The binder covers a surface of Sesquipedalian, from Anaeramoeba flamelloides, that has two parts: strands bearing histidine, leucine and proline side chains, and a neighboring helical stretch rich in glutamate. The structures are models, and every statement about binding is a prediction from the modeled interface, with nothing measured.

Target sequence: MSQQTKTKTKNETKTKEGYLFRKKVIGWKKNYFCLNGVNLTFYESRENKKLLGTIDISEAHMLPETDEKNSKHSFILTLHLPGGKSIKVSTDTQFNRDLWMKHIEENQEQTSEEN

Starting 65-residue minibinder: SEEATILRMAYKRLRRLARYGKLTARKKLYIARRKLKRLARRHPSAARFLEEIFEEFRRYVEAQQ

This is the structural model for those sequences.
């Protein structure tokens, strides 16, 4: 590889898709999230691609948390956005939460290097 | 040099984080440590300098208390 493949690293981590629970005023709602570059877009479901929102994660500050009292929503990731806004998502496994966090970080770093 | 570029990126990122108003010093330190650790893995020659930058950042955010 190893390698260095010619296509490039820069695009290696640009997309990730999957369901996440999104925190609502009360409770959590399962939505389909798509990370493409610095755009994190979420839809009602994979089958019903009704657009619910798009988030620019380029300057997001991420905080992981674990809520041991909540088995379905134990592994929380909060994205703190410019202007004091935030979005909170969760998963039922630490691996999935951490993988989303890693992909977001990689894309943040790619955008930062281009500036 | 590559190292100088990496250090400028680190300072820029940490300055933005220091100014973010809705995070406690402890949360800022967690985020900063994670960002600098990732940079140090990608750029091992800068690792000692990145550690110094983290210590400077820690003193700065703790002094804002």
């Amino acid at each position: 590889m190893s390698q260095q493949t010619k296509t490039k690293t820069k695009n290696e981590t640009k997309t990730k898709e999957g369901y996440l629970f999104r925190k609502k005023v009360i409770g959590w709602k399962k939505n389909y999230f798509c990370l493409n570059g610095v755009n994190l877009t979420f839809y009602e479901s994979r089958e019903n691609k009704k657009l619910l929102g798009t988030i620019d994660i380029s300057e997001a500050h991420m905080l992981p948390e674990t809520d041991e009292k909540n088995s379905k929503h134990s592994f929380i990731l909060t994205l703190h956005l410019p202007g004091g806004k935030s979005i909170k998502v969760s998963t039922d496994t630490q691996f999935n939460r951490d993988l989303w966090m890693k992909h977001i970080e990689e894309n943040q770093e790619q955008t930062s290097e281009e500036n | 040099s590559e190292e100088a570029t990496i250090l400028r990126m680190a300072y820029k990122r940490l300055r933005r984080l220091a100014r973010y108003g809705k995070l406690t010093a402890r949360k800022k330190l967690y985020i900063a440590r994670r960002k600098l650790k990732r940079l140090a893995r990608r750029h091992p020659s800068a690792a000692r300098f990145l550690e110094e930058i983290f210590e400077e950042f820690r003193r700065y955010v703790e002094a804002q208390q």

At the start, the binder's first helix and the following loop lie over the target's His61 and His80. Its second helix crosses the target's Leu63 and points arginines at Glu105, Glu109 and Glu113. All mutations are in the binder, and each design is compared with the baseline, the best design so far.

## Design 1: K27Q

K27Q is predicted to bind more tightly. In the second helix, both lysine and glutamine rest against the target's Leu63. Removing a charge beside a hydrophobic side chain may help, though the contact itself is unchanged. Gln27 enters the baseline.

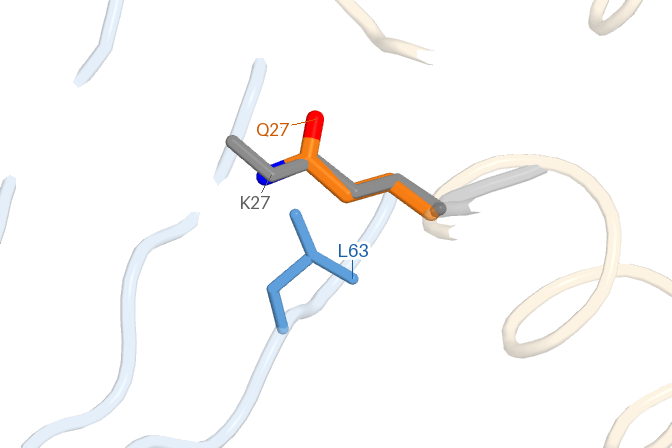
K27Q beside target Leu63, with the old side chain gray, the new one orange and target residues blue. Only one of the repeated predictions is pictured each time, with dashes for its possible hydrogen bonds; the text follows the consensus of the predictions, so the two can differ.

## Design 2: Y20F+K22P+R34K

With Y20F+K22P+R34K, predicted affinity decreases sharply. In the loop, Phe20 lacks tyrosine's hydrogen bond to the target's Leu81 backbone but reaches Pro82, while Pro22 gives up lysine's contact with Gly84. Lys34 keeps the salt bridge to the target's Glu105 without arginine's packing on it and Met101. The binder's Arg16 also leaves Glu59. No single mutation can be blamed, and the set is dropped.

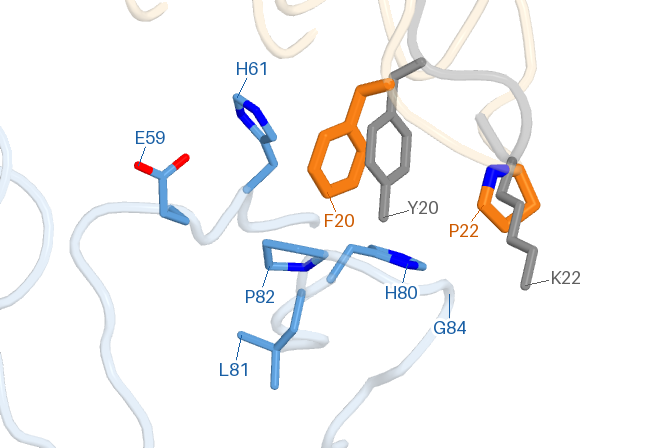
Y20F and K22P near target His61, His80, Leu81, Pro82 and Gly84, with the old binder laid onto the new pose.

## Design 3: R34N

R34N is expected to reduce affinity. From the second helix, Arg34 lies along the target's Met101 and Glu105 and pairs with the glutamate's charge. Short, neutral asparagine does neither and only grazes Pro64. Length and charge probably both matter, so arginine stays.

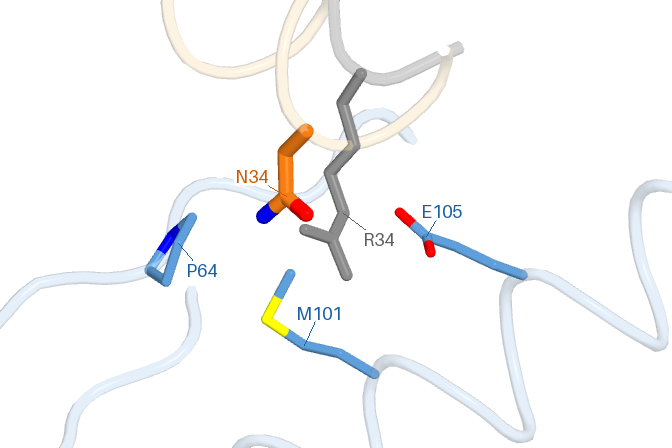
R34N with target Pro64, Met101 and Glu105.

## Design 4: Y20F

On its own, Y20F is superior by the score and joins the baseline. The ring still sits against the target's His61, His80 and Leu81, trading Gly84 and the backbone hydrogen bond for Pro82. Elsewhere, the binder's Met9 gains Glu113 and its Arg16 loses Glu59. Nonpolar packing seems to suit this site better than a hydroxyl. Design 2's loss therefore likely involves K22P, R34K or both.

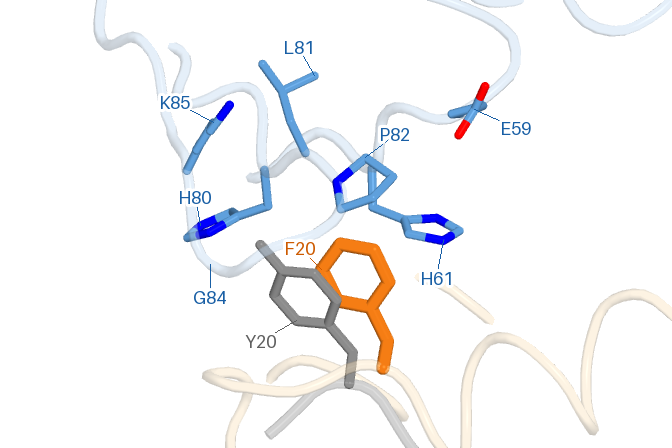
Y20F among target His61, His80, Leu81, Pro82 and Gly84.

## Design 5: E3I+M9E+I31V

E3I+M9E+I31V is predicted to bind more weakly and is discarded. Position 3 makes no lasting contact either way. Glu9, in the first helix, loses methionine's packing on the target's Glu113 and may be repelled by it. Val31, one carbon shorter than isoleucine, keeps the target's His61 but misses Leu63. Either loss could contribute.

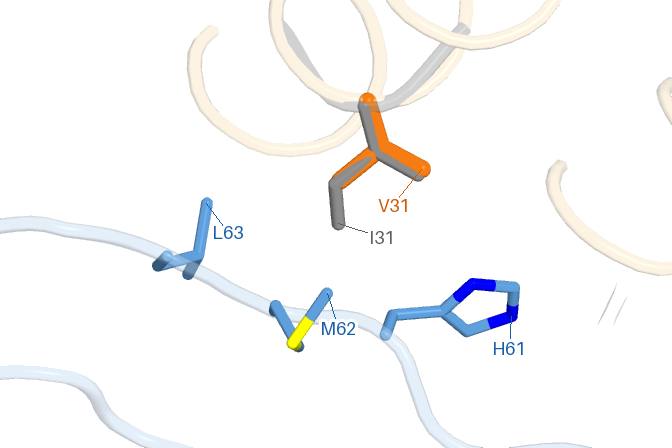
I31V with target His61, Met62 and Leu63.

## Design 6: T5S+R34W+R42N

T5S+R34W+R42N is far inferior by the score, and the baseline stands. The binder has no reliable modeled placement, so new contacts cannot be read. Thr5 has no steady target contact in the baseline, but the other mutations remove two positive charges facing the acidic helix, including the partner of the target's Glu105. That is a plausible cause.

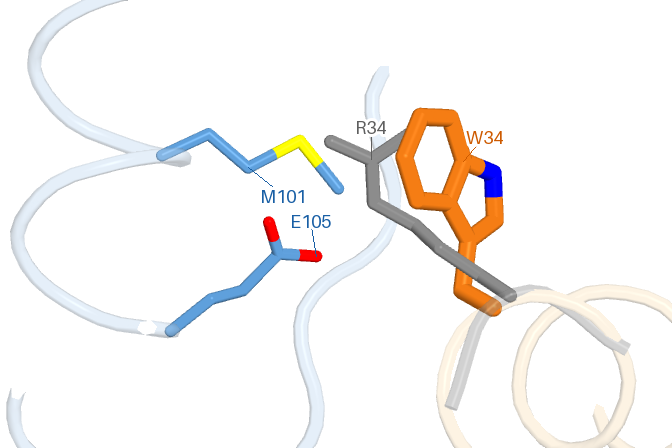
R34W near target Met101 and Glu105, with the variant laid onto the earlier design's pose.

## Design 7: R13K+L17F+L23V

Predicted affinity decreases with R13K+L17F+L23V. Lys13 hydrogen-bonds to the target's Ser112, which arginine only brushes, while Phe17 and Val23 keep the leucines' contacts with His61 and His80, respectively. However, the binder's Phe20 loses Leu81 and Pro82, and its Met9 loses Glu113. Resizing the ring's neighbors may disturb its fit. None of the three is kept.

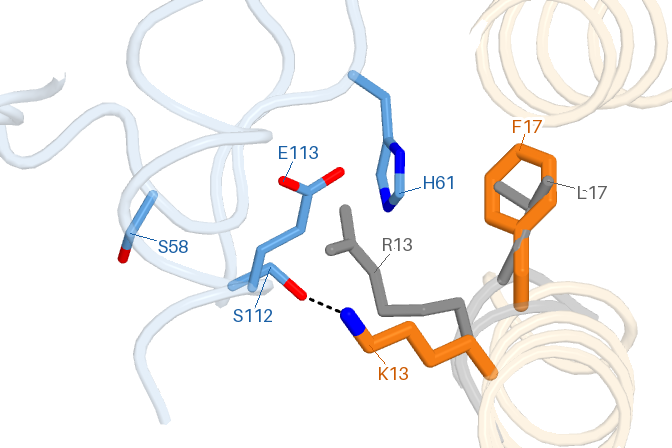
R13K and L17F near target His61, Ser112 and Glu113.

## Design 8: L23T

L23T is predicted to destabilize the complex severely, and is rejected. Leu23 extends from the loop onto the target's His80; with threonine, the model finds no dependable pose. A shorter, more polar side chain, branched next to the backbone, may fail to cover the histidine or may reshape the loop.

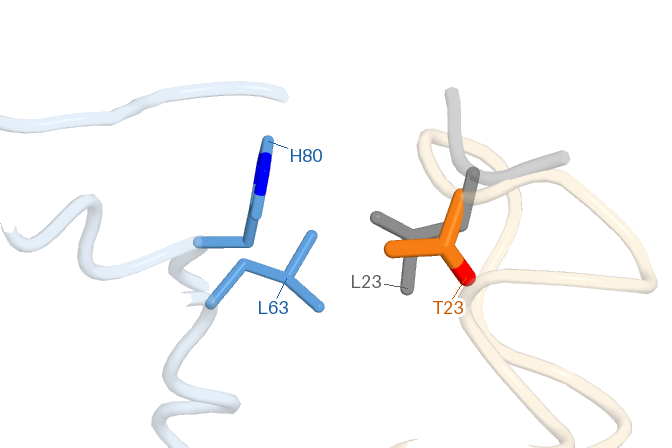
L23T near target Leu63 and His80.

## Design 9: G21E+K22G+E62L

G21E+K22G+E62L is expected to enhance affinity, and all three are carried forward. None of the new residues, two in the loop and one in the third helix, touches the target steadily, and Lys22's faint contact with the target's Gly84 disappears. The contacts do not explain the gain; a change in loop shape is one possibility.

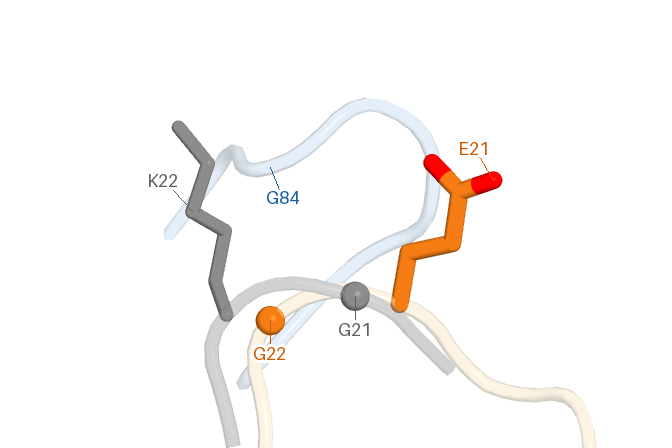
G21E and K22G near target Gly84.

## Design 10: L7A+R13F+R41D

With L7A+R13F+R41D, predicted affinity increases, giving a new baseline. In the first helix, position 13 exchanges arginine's hydrogen bond to the target's Ser112 for phenylalanine packing on His61, joining the binder's Leu17, Phe20 and Ile31 there. The binder's Arg42 also settles against Glu109. Positions 7 and 41 have no steady target contact before or after. Fuller burial of His61 is a reasonable explanation, but R13F is not tested alone.

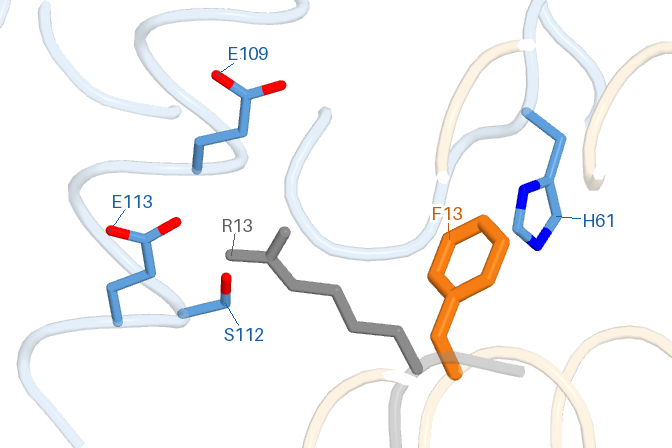
R13F with target His61, Glu109, Ser112 and Glu113.

## Design 11: L17F+R34N+R42V

L17F+R34N+R42V is predicted to bind much more weakly and is set aside. Phe17 still meets the target's His61, but Asn34 and Val42 lose their hold on the target, removing salt bridges to Glu105, Glu109 and Glu113. The binder's Met9 and Arg38 lose packing too. R34N is unfavorable alone in design 3, and removing a second arginine probably adds to the cost.

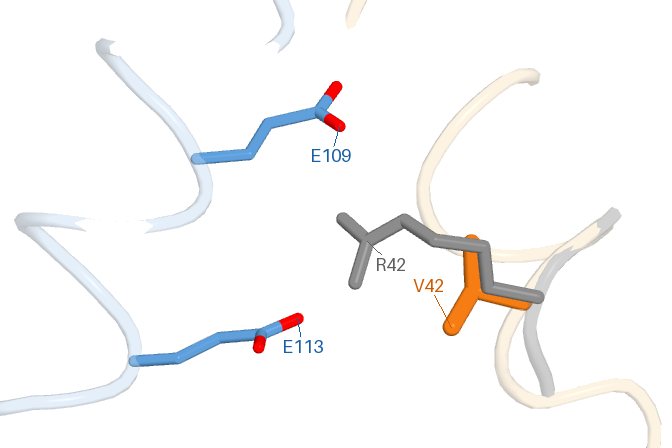
R42V with target Glu109 and Glu113.

## Design 12: F20Y

Restoring tyrosine with F20Y is inferior by the score. Tyr20 hydrogen-bonds to the target's backbone at Leu81 and Lys85 but loses phenylalanine's packing on Leu81 and Pro82. As in design 4, the nonpolar contacts appear to be worth more, and Phe20 remains.

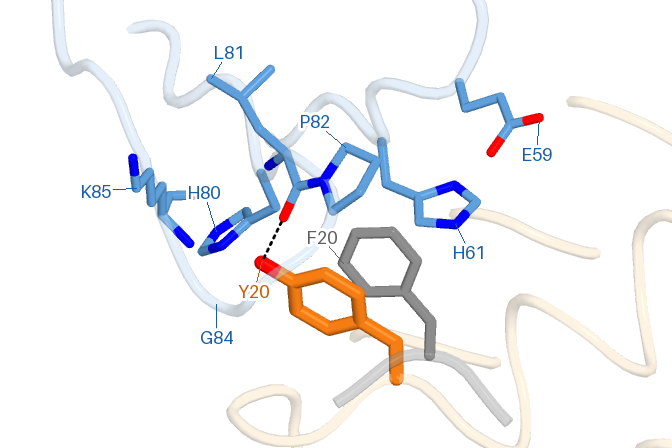
F20Y among target His61, His80, Leu81, Pro82 and Lys85.

## Design 13: F20S

F20S is expected to reduce affinity and is not adopted. Serine hydrogen-bonds to the target's His61 but gives up all of the ring's packing. The binder's Arg16 regains its salt bridge to Glu59, while its Arg38 and Arg42 lose contacts with Glu109. The new polar bonds apparently cannot replace a large hydrophobic side chain.

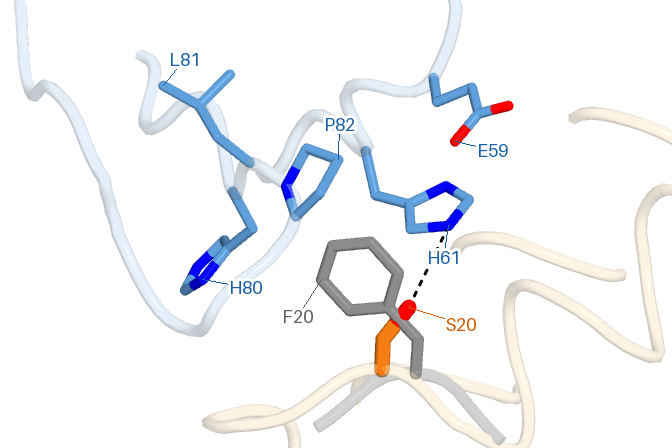
F20S among target Glu59, His61, His80, Leu81 and Pro82.

## Design 14: M9Y+F20N+Q27F

Predicted affinity decreases steeply with M9Y+F20N+Q27F, leaving the baseline unchanged. The binder shifts on the target. Position 9 moves from the target's Glu113 to Ser112, Phe27 keeps glutamine's contact with Leu63, and Asn20 merely skims His80 and Leu81. Losing the ring at position 20 likely contributes, as with serine, though the three effects cannot be separated.

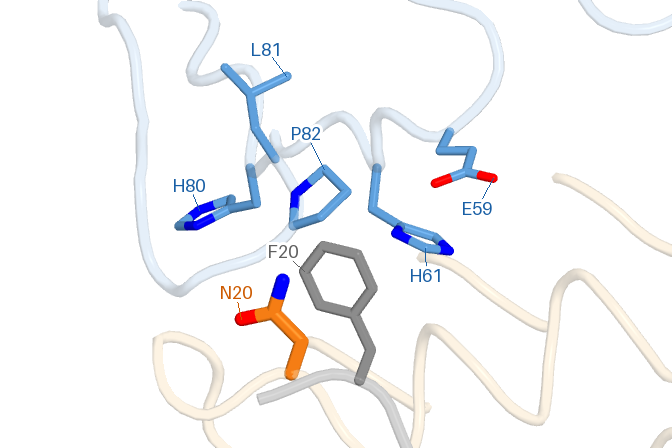
F20N among target His61, His80, Leu81 and Pro82.

## Design 15: L23M

L23M is predicted to bind more weakly, so leucine stays. Methionine keeps the target's His80 and also reaches His61, while the binder's Arg38 loses packing on Glu109. An extra contact need not mean a better fit: the flexible chain may sit less snugly than leucine.

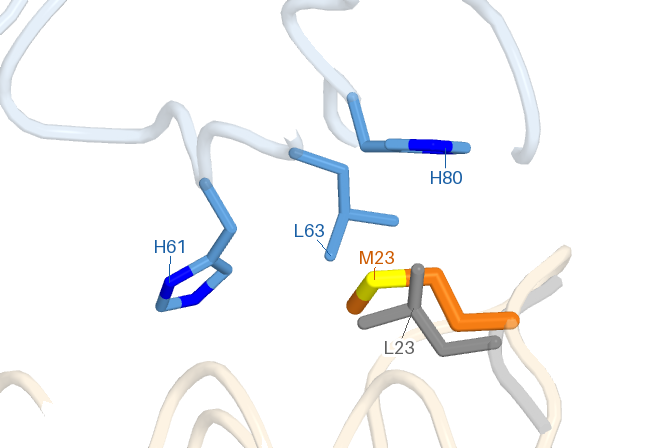
L23M with target His61, Leu63 and His80.

## Design 16: L23H

L23H is far inferior by the score and is discarded. Histidine keeps contact with the target's His80 and hydrogen-bonds to His61, but the binder's Phe20, Tyr30 and Arg42 lose packing on Pro82, Leu63 and Glu109, respectively. Together with the threonine and methionine results, this suggests that the site needs both leucine's nonpolar character and its shape.

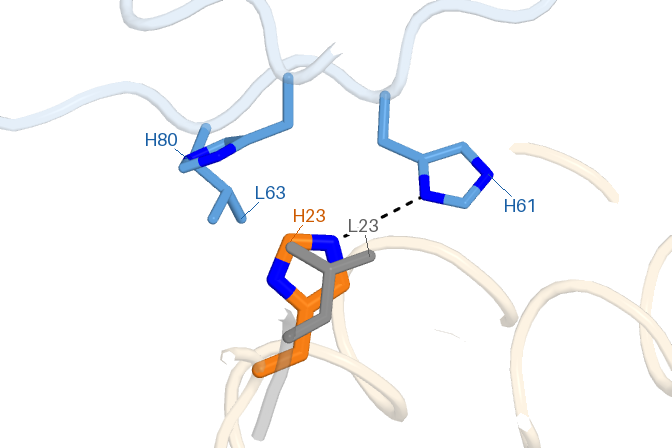
L23H with target His61, Leu63 and His80.

## What this target wants

The best design overall is design 10, which carries L7A+R13F+Y20F+G21E+K22G+K27Q+R41D+E62L and is predicted to bind much more tightly than the start, with a confidently modeled interface.

Final sequence: SEEATIARMAYKFLRRLARFEGLTARQKLYIARRKLKRLADRHPSAARFLEEIFEEFRRYVLAQQ

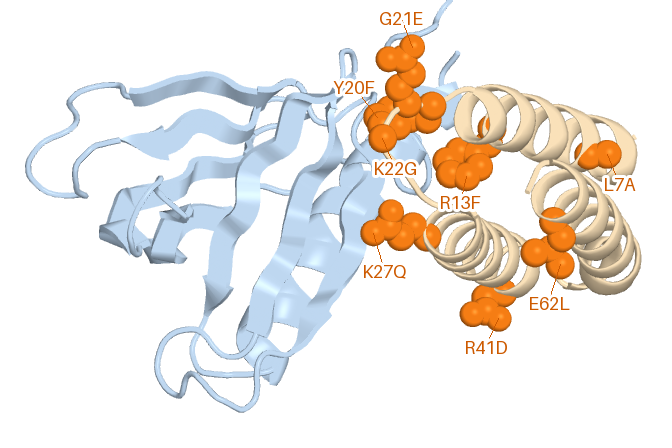
The final complex, with the target pale blue, the binder pale orange and side chains that differ from the start as orange spheres.

Over the strands, the predictions favor well-fitted nonpolar side chains. The binder's Phe20 spans the target's His61, His80, Leu81 and Pro82, and its Leu23 covers His80; both preferences rest on single mutations. The binder's Phe13, Leu17 and Ile31 surround His61, with support only from combined mutations. Beside the target's Leu63, neutral Gln27 is preferred to lysine, and the binder's Tyr30, never varied, adds packing.

Along the acidic helix, the predictions favor long, positive side chains. The binder's Arg34 has the clearest support, pairing with Glu105 while lying on Met101. Its Arg38, never varied, and Arg42 extend the salt bridges to Glu109 and Glu113.

The predictions argue against shortening or neutralizing Arg34, removing several of these arginines together, and trading the packing at binder positions 20 and 23 for polar groups, even ones that add hydrogen bonds.